A minibinder against the CRISPR protein Csm2

The starting design was an 80-residue minibinder that laid its second and third helices against a mostly helical face of its target, the bacterial CRISPR system Cms protein Csm2. Every complex described here was modelled, and every binding outcome is a prediction from those models rather than a measurement.

Target sequence: MNGSNRNPQPRRSGGQVPKTGDGGNQLPVGRPIRYFQDAEKKKLDPSLVDEKARDWARSFSSRLKSTQMRRFYDEFKAIERKILQGNNVQEHQSNFERDLALIRLFKAKAVYAEKRNVAPRDFTQFIFDHMVSIQDVRDFQAFMKVFEAVVAFHRFYAQDN

Starting binder sequence: SDDAIEREVKYLAKLLDRAMKNDDDDSLSQVYAQLAVLALVVLAAGNDELLERVMGLVSRIFRRMAKREEKKEEKEEKKQ

In silico complex, binder last:
């Protein structure tokens, strides 16, 4: 009766399955976005300020009011102005590194807006995707252009729904 | 635990107040990093009351930034 030690079939302990799919507290997983077509980060991918920005704006629809969208943009813009104080790229990058944690706090801000029913899940996902993608000051400035394009498109779709 | 999180929120609130009063960018950066971690912990814990309190601290940061932009604009206008 000593053959109870069986395995090498890897069984998950408890045989459980992911059950964190909709527990009410599930955070989205950020899906990386590439802002530039080149390694030098000089050629913004134009789809990000065109069809992708339009698709994002449509997905938010009227469930994100224009005033909320603008408030997020203004807050990001305030960070950008502070980061761009200085006379050269090295200072801008140093300022970006100093304030990166504040930029990443927008993930929590988006979740909070969603919990208060002032922003949809699609917006939370959008923020998570971008926040995991921003690695340096050039990425952040590209994101600011993308966000501005989304704001512009959103003005039309917020009224339609 | 939620009690430990609450103590950390109170501690960070005090650090934020001091860093803002002293206009100390390095201290602010450290507070931002600690808030970012705390926000993730609170989100994972699912405690809406604590989340509201953490986000209150974050809102204070952005309100201060907006006030500073208004002061800069007023100074620029007066210099004309």
């Amino acid at each position: 009766m000593n053959g109870s030690n069986r395995n090498p079939q890897p069984r998950r302990s408890g045989g459980q399955v992911p059950k964190t799919g909709d527990g009410g507290n599930q955070l989205p997983v950020g899906r990386p976005i590439r802002y530039f077509q080149d390694a030098e980060k000089k050629k913004l991918d134009p789809s990000l300020v065109d069809e992708k920005a339009r698709d994002w704006a449509r997905s938010f629809s009227s469930r994100l009011k224009s005033t909320q969208m603008r408030r997020f943009y203004d807050e990001f813009k305030a960070i950008e102005r502070k980061i761009l104080q200085g006379n050269n790229v090295q200072e801008h990058q140093s300022n970006f590194e100093r304030d990166l944690a504040l930029i990443r706090l927008f993930k929590a801000k988006a979740v909070y807006a969603e919990k208060r029913n002032v922003a949809p899940r699609d917006f939370t996902q959008f923020i998570f995707d971008h926040m995991v993608s921003i690695q340096d000051v050039r990425d952040f400035q590209a994101f600011m252009k993308v966000f501005e394009a989304v704001v512009a498109f959103h003005r039309f779709y917020a009224q339609d729904n | 635990s939620d009690d430990a999180i609450e103590r950390e929120v109170k501690y960070l609130a005090k650090l934020l107040d001091r860093a803002m009063k002293n206009d100390d960018d390095d201290s602010l950066s450290q507070v931002y990093a600690q808030l970012a971690v705390l926000a993730l912990v609170v989100l994972a814990a699912g405690n809406d009351e604590l989340l509201e309190r953490v986000m209150g601290l974050v809102s204070r940061i952005f309100r201060r930034m907006a006030k500073r932009e208004e002061k800069k604009e007023e100074k620029e206008e007066k210099k004309q």

Along the binder's second helix, D25 formed salt bridges with target K82 and R98, and S29 hydrogen bonded to the R98 backbone. Binder Y32, A36 and L43 followed a nonpolar strip of the target running from A101 and L102 through L105 to A108 and V111. On the third helix, D48 paired with target K115, while binder L51, E52 and M55 gathered around target Y112. Further along, binder F62 sat among target E75, I79, L102, F106 and K109. Each round made replacements in the best design so far, called the parent.

In round 1, for the variant with A33H, L51F and F62Y, the predicted strength of binding shrank sharply. H33 only grazed target A101, as alanine had. F51 kept leucine's contacts with target Y112 and K115 and added A108. Y62 traded target I79 for L105 and hydrogen bonded to the backbone of L102, which binder I61 no longer touched. These modest changes did not explain so large a loss, and the starting design remained the parent.

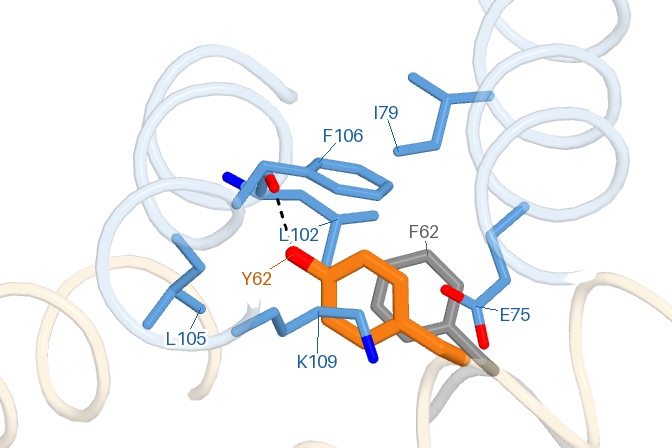
Binder F62Y, with the old side chain in gray, the new one in orange, and target E75, I79, L102, L105, F106 and K109 in blue. The close-ups each come from a single predicted structure, whose polar contacts are dashed; some don't hold up in repeat predictions, and the text doesn't count them.

In round 2, A33H, F62Y and R63D in the binder, when compared with the parent, produced tighter predicted binding. The pose shifted, and position 33 went from grazing target A101 to resting on L102 and hydrogen bonding with D99 and the R98 backbone. Histidine can suit such a border between polar and nonpolar surface, since its flat ring also carries hydrogen-bonding nitrogens. Y62 kept only target E75, and position 63 had no lasting contact before or after.

In the new pose, binder A36, L40 and L43 gained target L102, R104 and K107, respectively, while binder D25 lost target K82 and binder S29 left target R98. A33H and F62Y had also appeared in round 1, so their effect seemed to depend on the accompanying replacement. All three were carried forward.

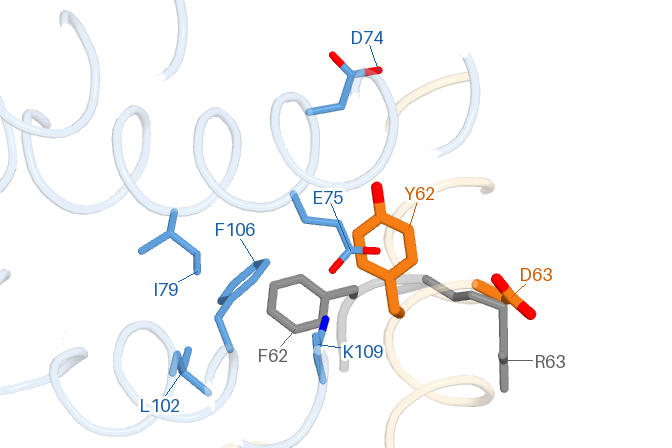
Binder F62Y and R63D, shown with target D74, E75, I79, L102, F106 and K109.

In round 3, L51F and E52D had essentially no effect on predicted binding. Leucine had leaned on target Y112, and the larger ring also covered A108 and V111. The shorter acid at 52 left target Y112 for a salt bridge with K115. Binder Y32 gained a hydrogen bond to target K109, but binder D48 and V58 lost packing against target K115 and L105. Gains and losses may have cancelled, and the parent was kept.

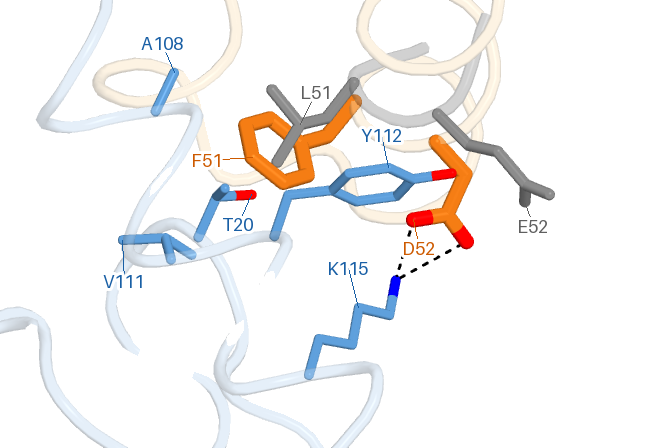
Binder L51F and E52D beside target A108, V111, Y112 and K115.

Round 4 brought H33F, A36L and L43V, and predicted affinity was greatly diminished versus the parent. The variant could not be placed reliably, so its contacts were unknown. Phenylalanine could not have kept histidine's hydrogen bonds to target R98 and D99. Leucine may have crowded the spot where alanine met target A101, L102 and L105, and valine may have fallen short of target L27, K107, A108 and V111. Any of these could have contributed.

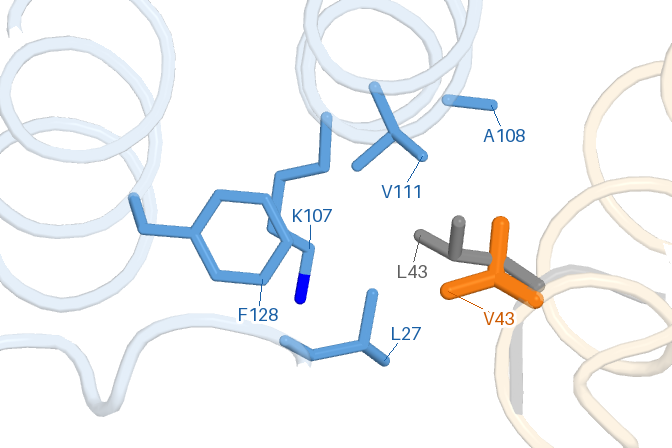
Binder L43V laid onto the parent's pose, with target L27, K107, A108, V111 and F128.

Relative to the parent, L40F and V58Q in round 5 seemed to strongly disfavor complex formation in the model. Again no dependable pose emerged. L40 had rested against target R104, and V58 against target L105. A rigid ring might have fitted poorly along the arginine, or a polar amide poorly beside the leucine, but the two effects could not be separated.

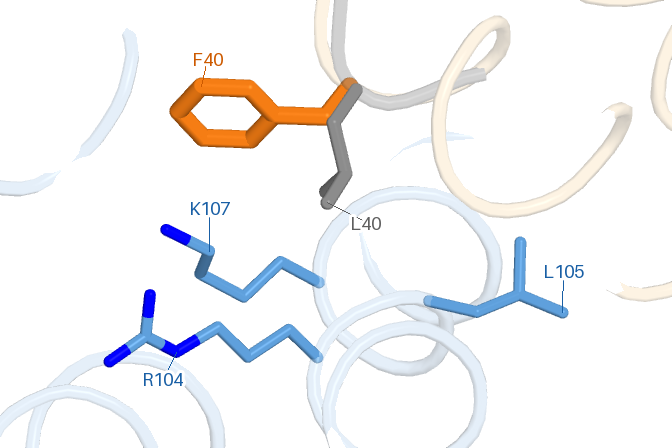
Binder L40F laid onto the parent's pose, with target R104, L105 and K107.

In round 6, for the variant with D24S and K79Q, the computed strength of binding grew. Neither position, 24 in a loop or 79 at the end of the third helix, held a steady target contact before or after. Elsewhere, binder Y32 gained a hydrogen bond to target K109, while binder L51 and V58 eased away from target Y112 and L105. The contacts offered no clear explanation, since that hydrogen bond had also appeared in round 3 without net benefit. This variant became the parent.

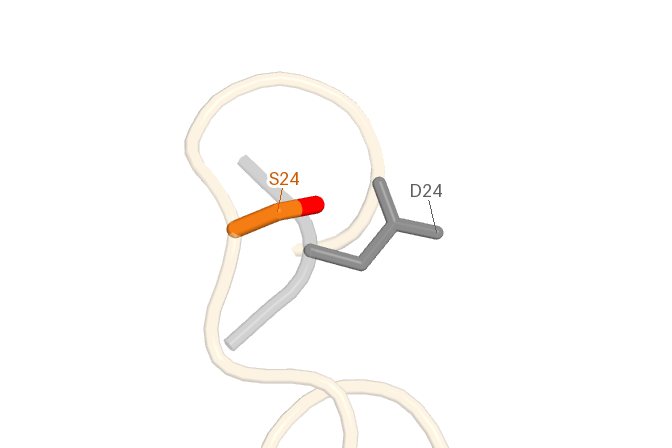
Binder D24S, with no target residue near enough to be drawn.

In round 7, Y32E, D48E and E52A, when compared with the new parent, produced looser predicted binding. Tyrosine at 32 had covered target L102 and L105 and hydrogen bonded to K109. Glutamate kept only L102 of these, adding a salt bridge with target K82. E48 preserved the pairing with target K115, A52 still touched target Y112, and binder Y62 gained target K109. Losing the tyrosine was thus a plausible cause, though it was not tested alone.

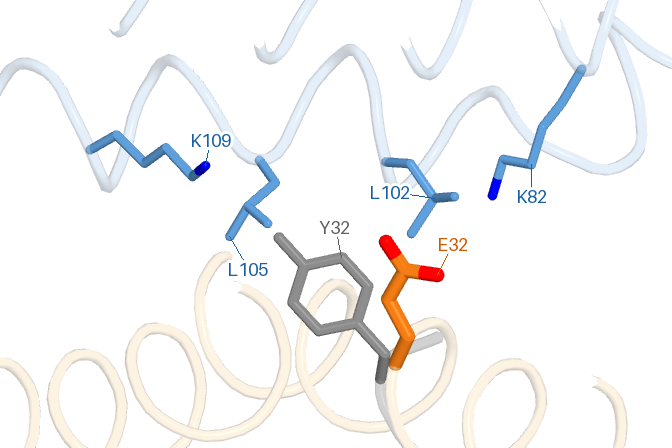
Binder Y32E among target K82, L102, L105 and K109.

In round 8, L51F and A66L had no appreciable effect on modelled binding. In this parent L51 merely brushed target A108, V111 and K115, whereas F51 settled against all three and Y112. Position 66 stayed out of the interface. Covering more surface evidently did not guarantee a gain, and neither replacement was kept.

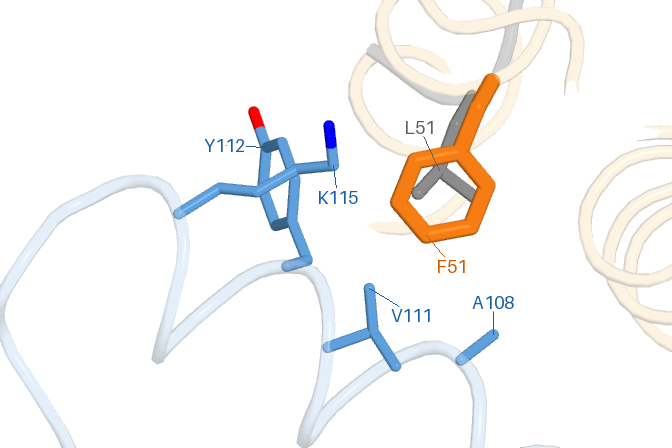
Binder L51F facing target A108, V111, Y112 and K115.

Round 9 brought V9I, E52D and R60E, and predicted affinity was roughly retained from the parent. Position 9 on the first helix and position 60 on the third had no regular contact with the target in either form. Shortening the acid at 52 reduced its packing against target Y112 to a light touch, which suggested that this contact contributed little. The parent stood.

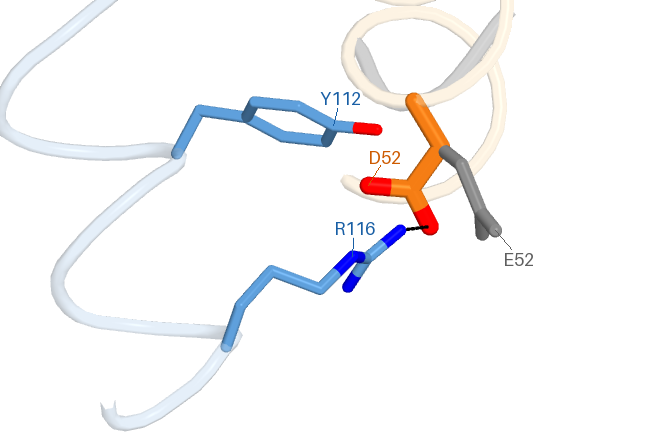
Binder E52D, shown with target Y112 and R116.

Relative to the parent, H33L and M55F in round 10 were predicted to strongly disfavor complex formation. L33 still lay against target L102 but lost the hydrogen bond to D99. F55 kept methionine's contacts with target A108, K109 and Y112 and added L105, which binder L40 now reached too. The extra packing may not have compensated for the lost polar bond, or the stiff ring may have fitted less well than flexible methionine.

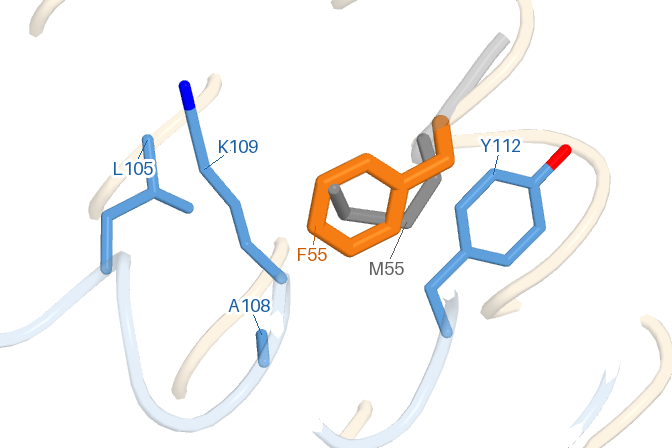
Binder M55F among target L105, A108, K109 and Y112.

In round 11, for the variant with L51F and E52D, the predicted strength of binding persisted at about the parent's level. F51 turned leucine's glancing contacts into packing against target A108, V111, Y112 and K115, and D52 exchanged target Y112 for a salt bridge with K115. That lysine was already paired with binder D48, so a second acid perhaps added little. The parent was unchanged.

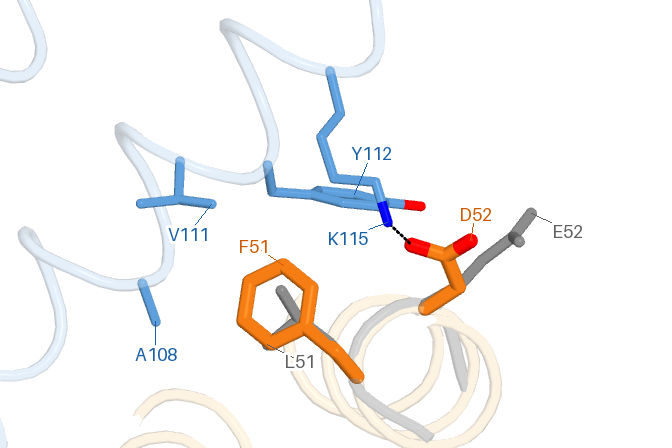
Binder L51F and E52D with target A108, V111, Y112 and K115, the old binder laid onto the new pose.

In round 12, V37I and L51F, when compared with the parent, produced about equivalent predicted binding. On the second helix, isoleucine only skimmed target A101, as valine had. F51 again spread over target A108, V111, Y112 and K115, where leucine had made little contact. This site appeared to accept a ring without rewarding it, and the variant was set aside.

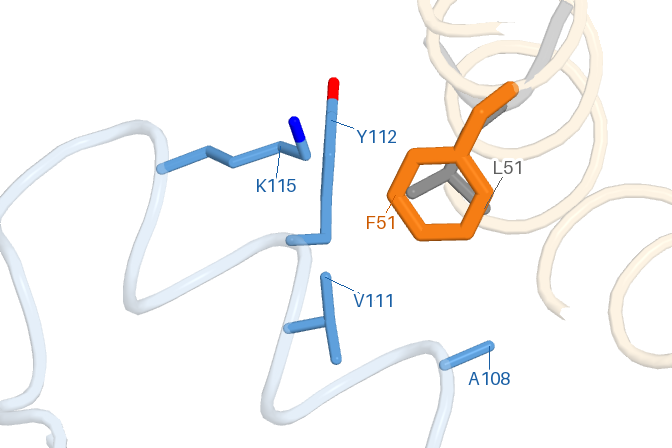
Binder L51F, shown with target A108, V111, Y112 and K115.

In round 13, L40A, L51F and Y62M greatly weakened predicted binding. Alanine lost leucine's contact with target R104, while F51 made its familiar contacts around target Y112. M62 kept target E75 and added K109, and binder Y32 lost its hydrogen bond to that lysine. Because this parent had repeatedly tolerated L51F, the cost more likely came from position 40, position 62 or both.

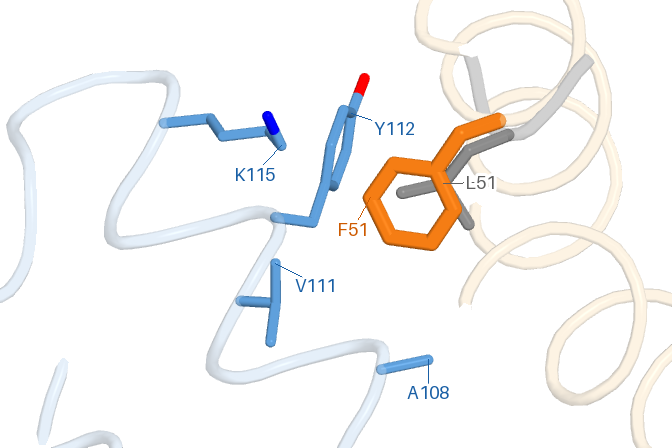
Binder L51F next to target A108, V111, Y112 and K115.

Round 14 brought Y62R and E69K, and predicted affinity was diminished versus the parent. R62 kept tyrosine's packing against target E75 and added a salt bridge to it, but also came close to target K109. K69 put a positive charge near target R81, where glutamate had made no lasting contact. Repulsion between like charges may have outweighed both the bridge and the new packing of binder L51 against target K115.

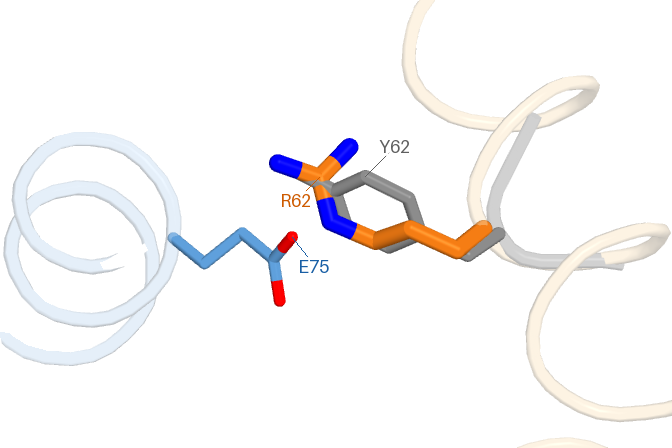
Binder Y62R beside target E75.

Relative to the parent, H33N, A36V and M55W in round 15 seemed to strongly disfavor the modelled complex. No trustworthy pose was found. Asparagine may not have reproduced histidine's hold on target D99 and L102. Branched valine may have been too wide for alanine's place against target A101, L102 and L105, and tryptophan too bulky for methionine's among target A108, K109 and Y112.

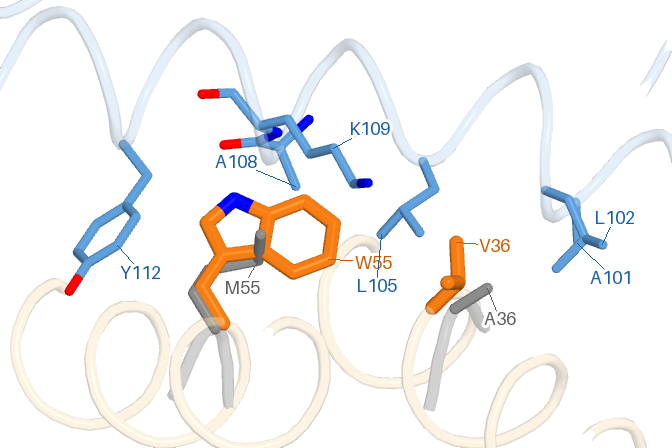
Binder M55W and A36V laid onto the parent's pose, with target A101, L102, L105, A108, K109 and Y112.

In round 16, for the variant with Y32H and V58F, the predicted strength of binding shrank steeply. H32 kept target L102 but lost L105 and the hydrogen bond to K109. F58 pressed against target L105, which valine had only brushed, and binder L51 regained target Y112. As in round 7, the loss accompanied removal of the tyrosine, although added bulk at 58 could also have been responsible.

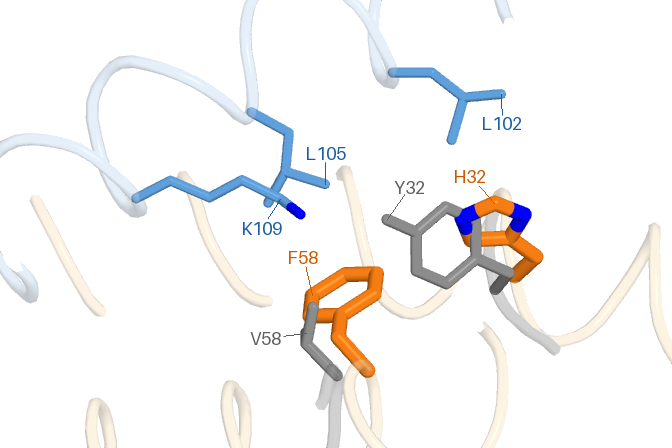
Binder Y32H and V58F around target L102, L105 and K109.

In round 17, H33A and A36S, when compared with the parent, produced much looser predicted binding. A33 gave up target D99 and L102 and scarcely reached A101. S36 kept target L105 but lost A101 and L102. The pose shifted, binder Y32 lost its bond to target K109, and binder L51 gained target K115. Removing histidine, putting a hydroxyl against a nonpolar patch, or both may have unseated the helix.

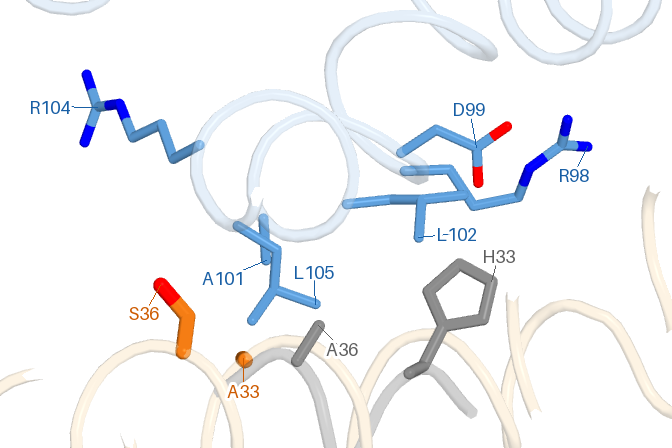
Binder A36S and H33A, shown with target R98, D99, A101, L102, R104 and L105.

The best design overall came from round 6 and carried D24S, A33H, F62Y, R63D and K79Q. It was predicted to bind far better than the start, with a confidently modelled interface.

Final binder sequence: SDDAIEREVKYLAKLLDRAMKNDSDDSLSQVYHQLAVLALVVLAAGNDELLERVMGLVSRIYDRMAKREEKKEEKEEKQQ

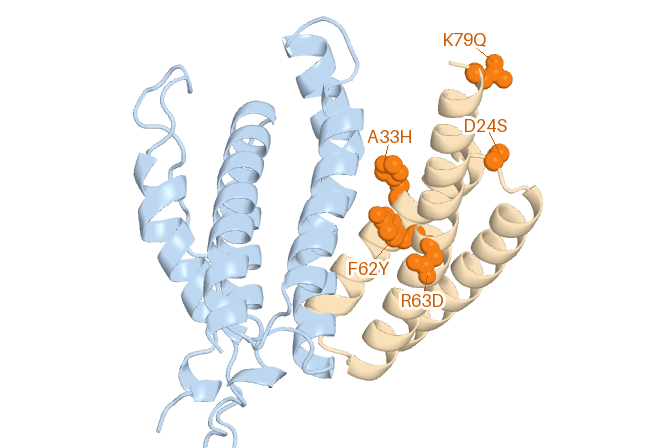
The whole final complex, with the target in pale blue, the binder in pale orange, and side chains that differ from the start as orange spheres.

The predictions favored a binder whose second helix lay close along the target's nonpolar strip and hydrogen bonded at its edges. That meant tyrosine at 32, covering target L102 and L105 while reaching K109, and histidine at 33, joining target D99 and L102. It also meant a small alanine at 36, leucine at 40 against target R104, and leucine at 43 against target L27, K107, A108 and V111. On the third helix, the favored design had an acid at 48 for target K115, flexible methionine at 55 among target A108, K109 and Y112, and tyrosine at 62 beside target E75. Binder positions 51 and 52 were tolerant in the later parents, but extra contact there brought no predicted gain.

The predictions disfavored variants that gave up binder Y32 or H33, changed the side-chain size at 36, 40 or 43, put large rings at 55 or 58, or brought positive charges near target K109 and R81. Because replacements always came in groups, each of these preferences remained an inference about the individual position.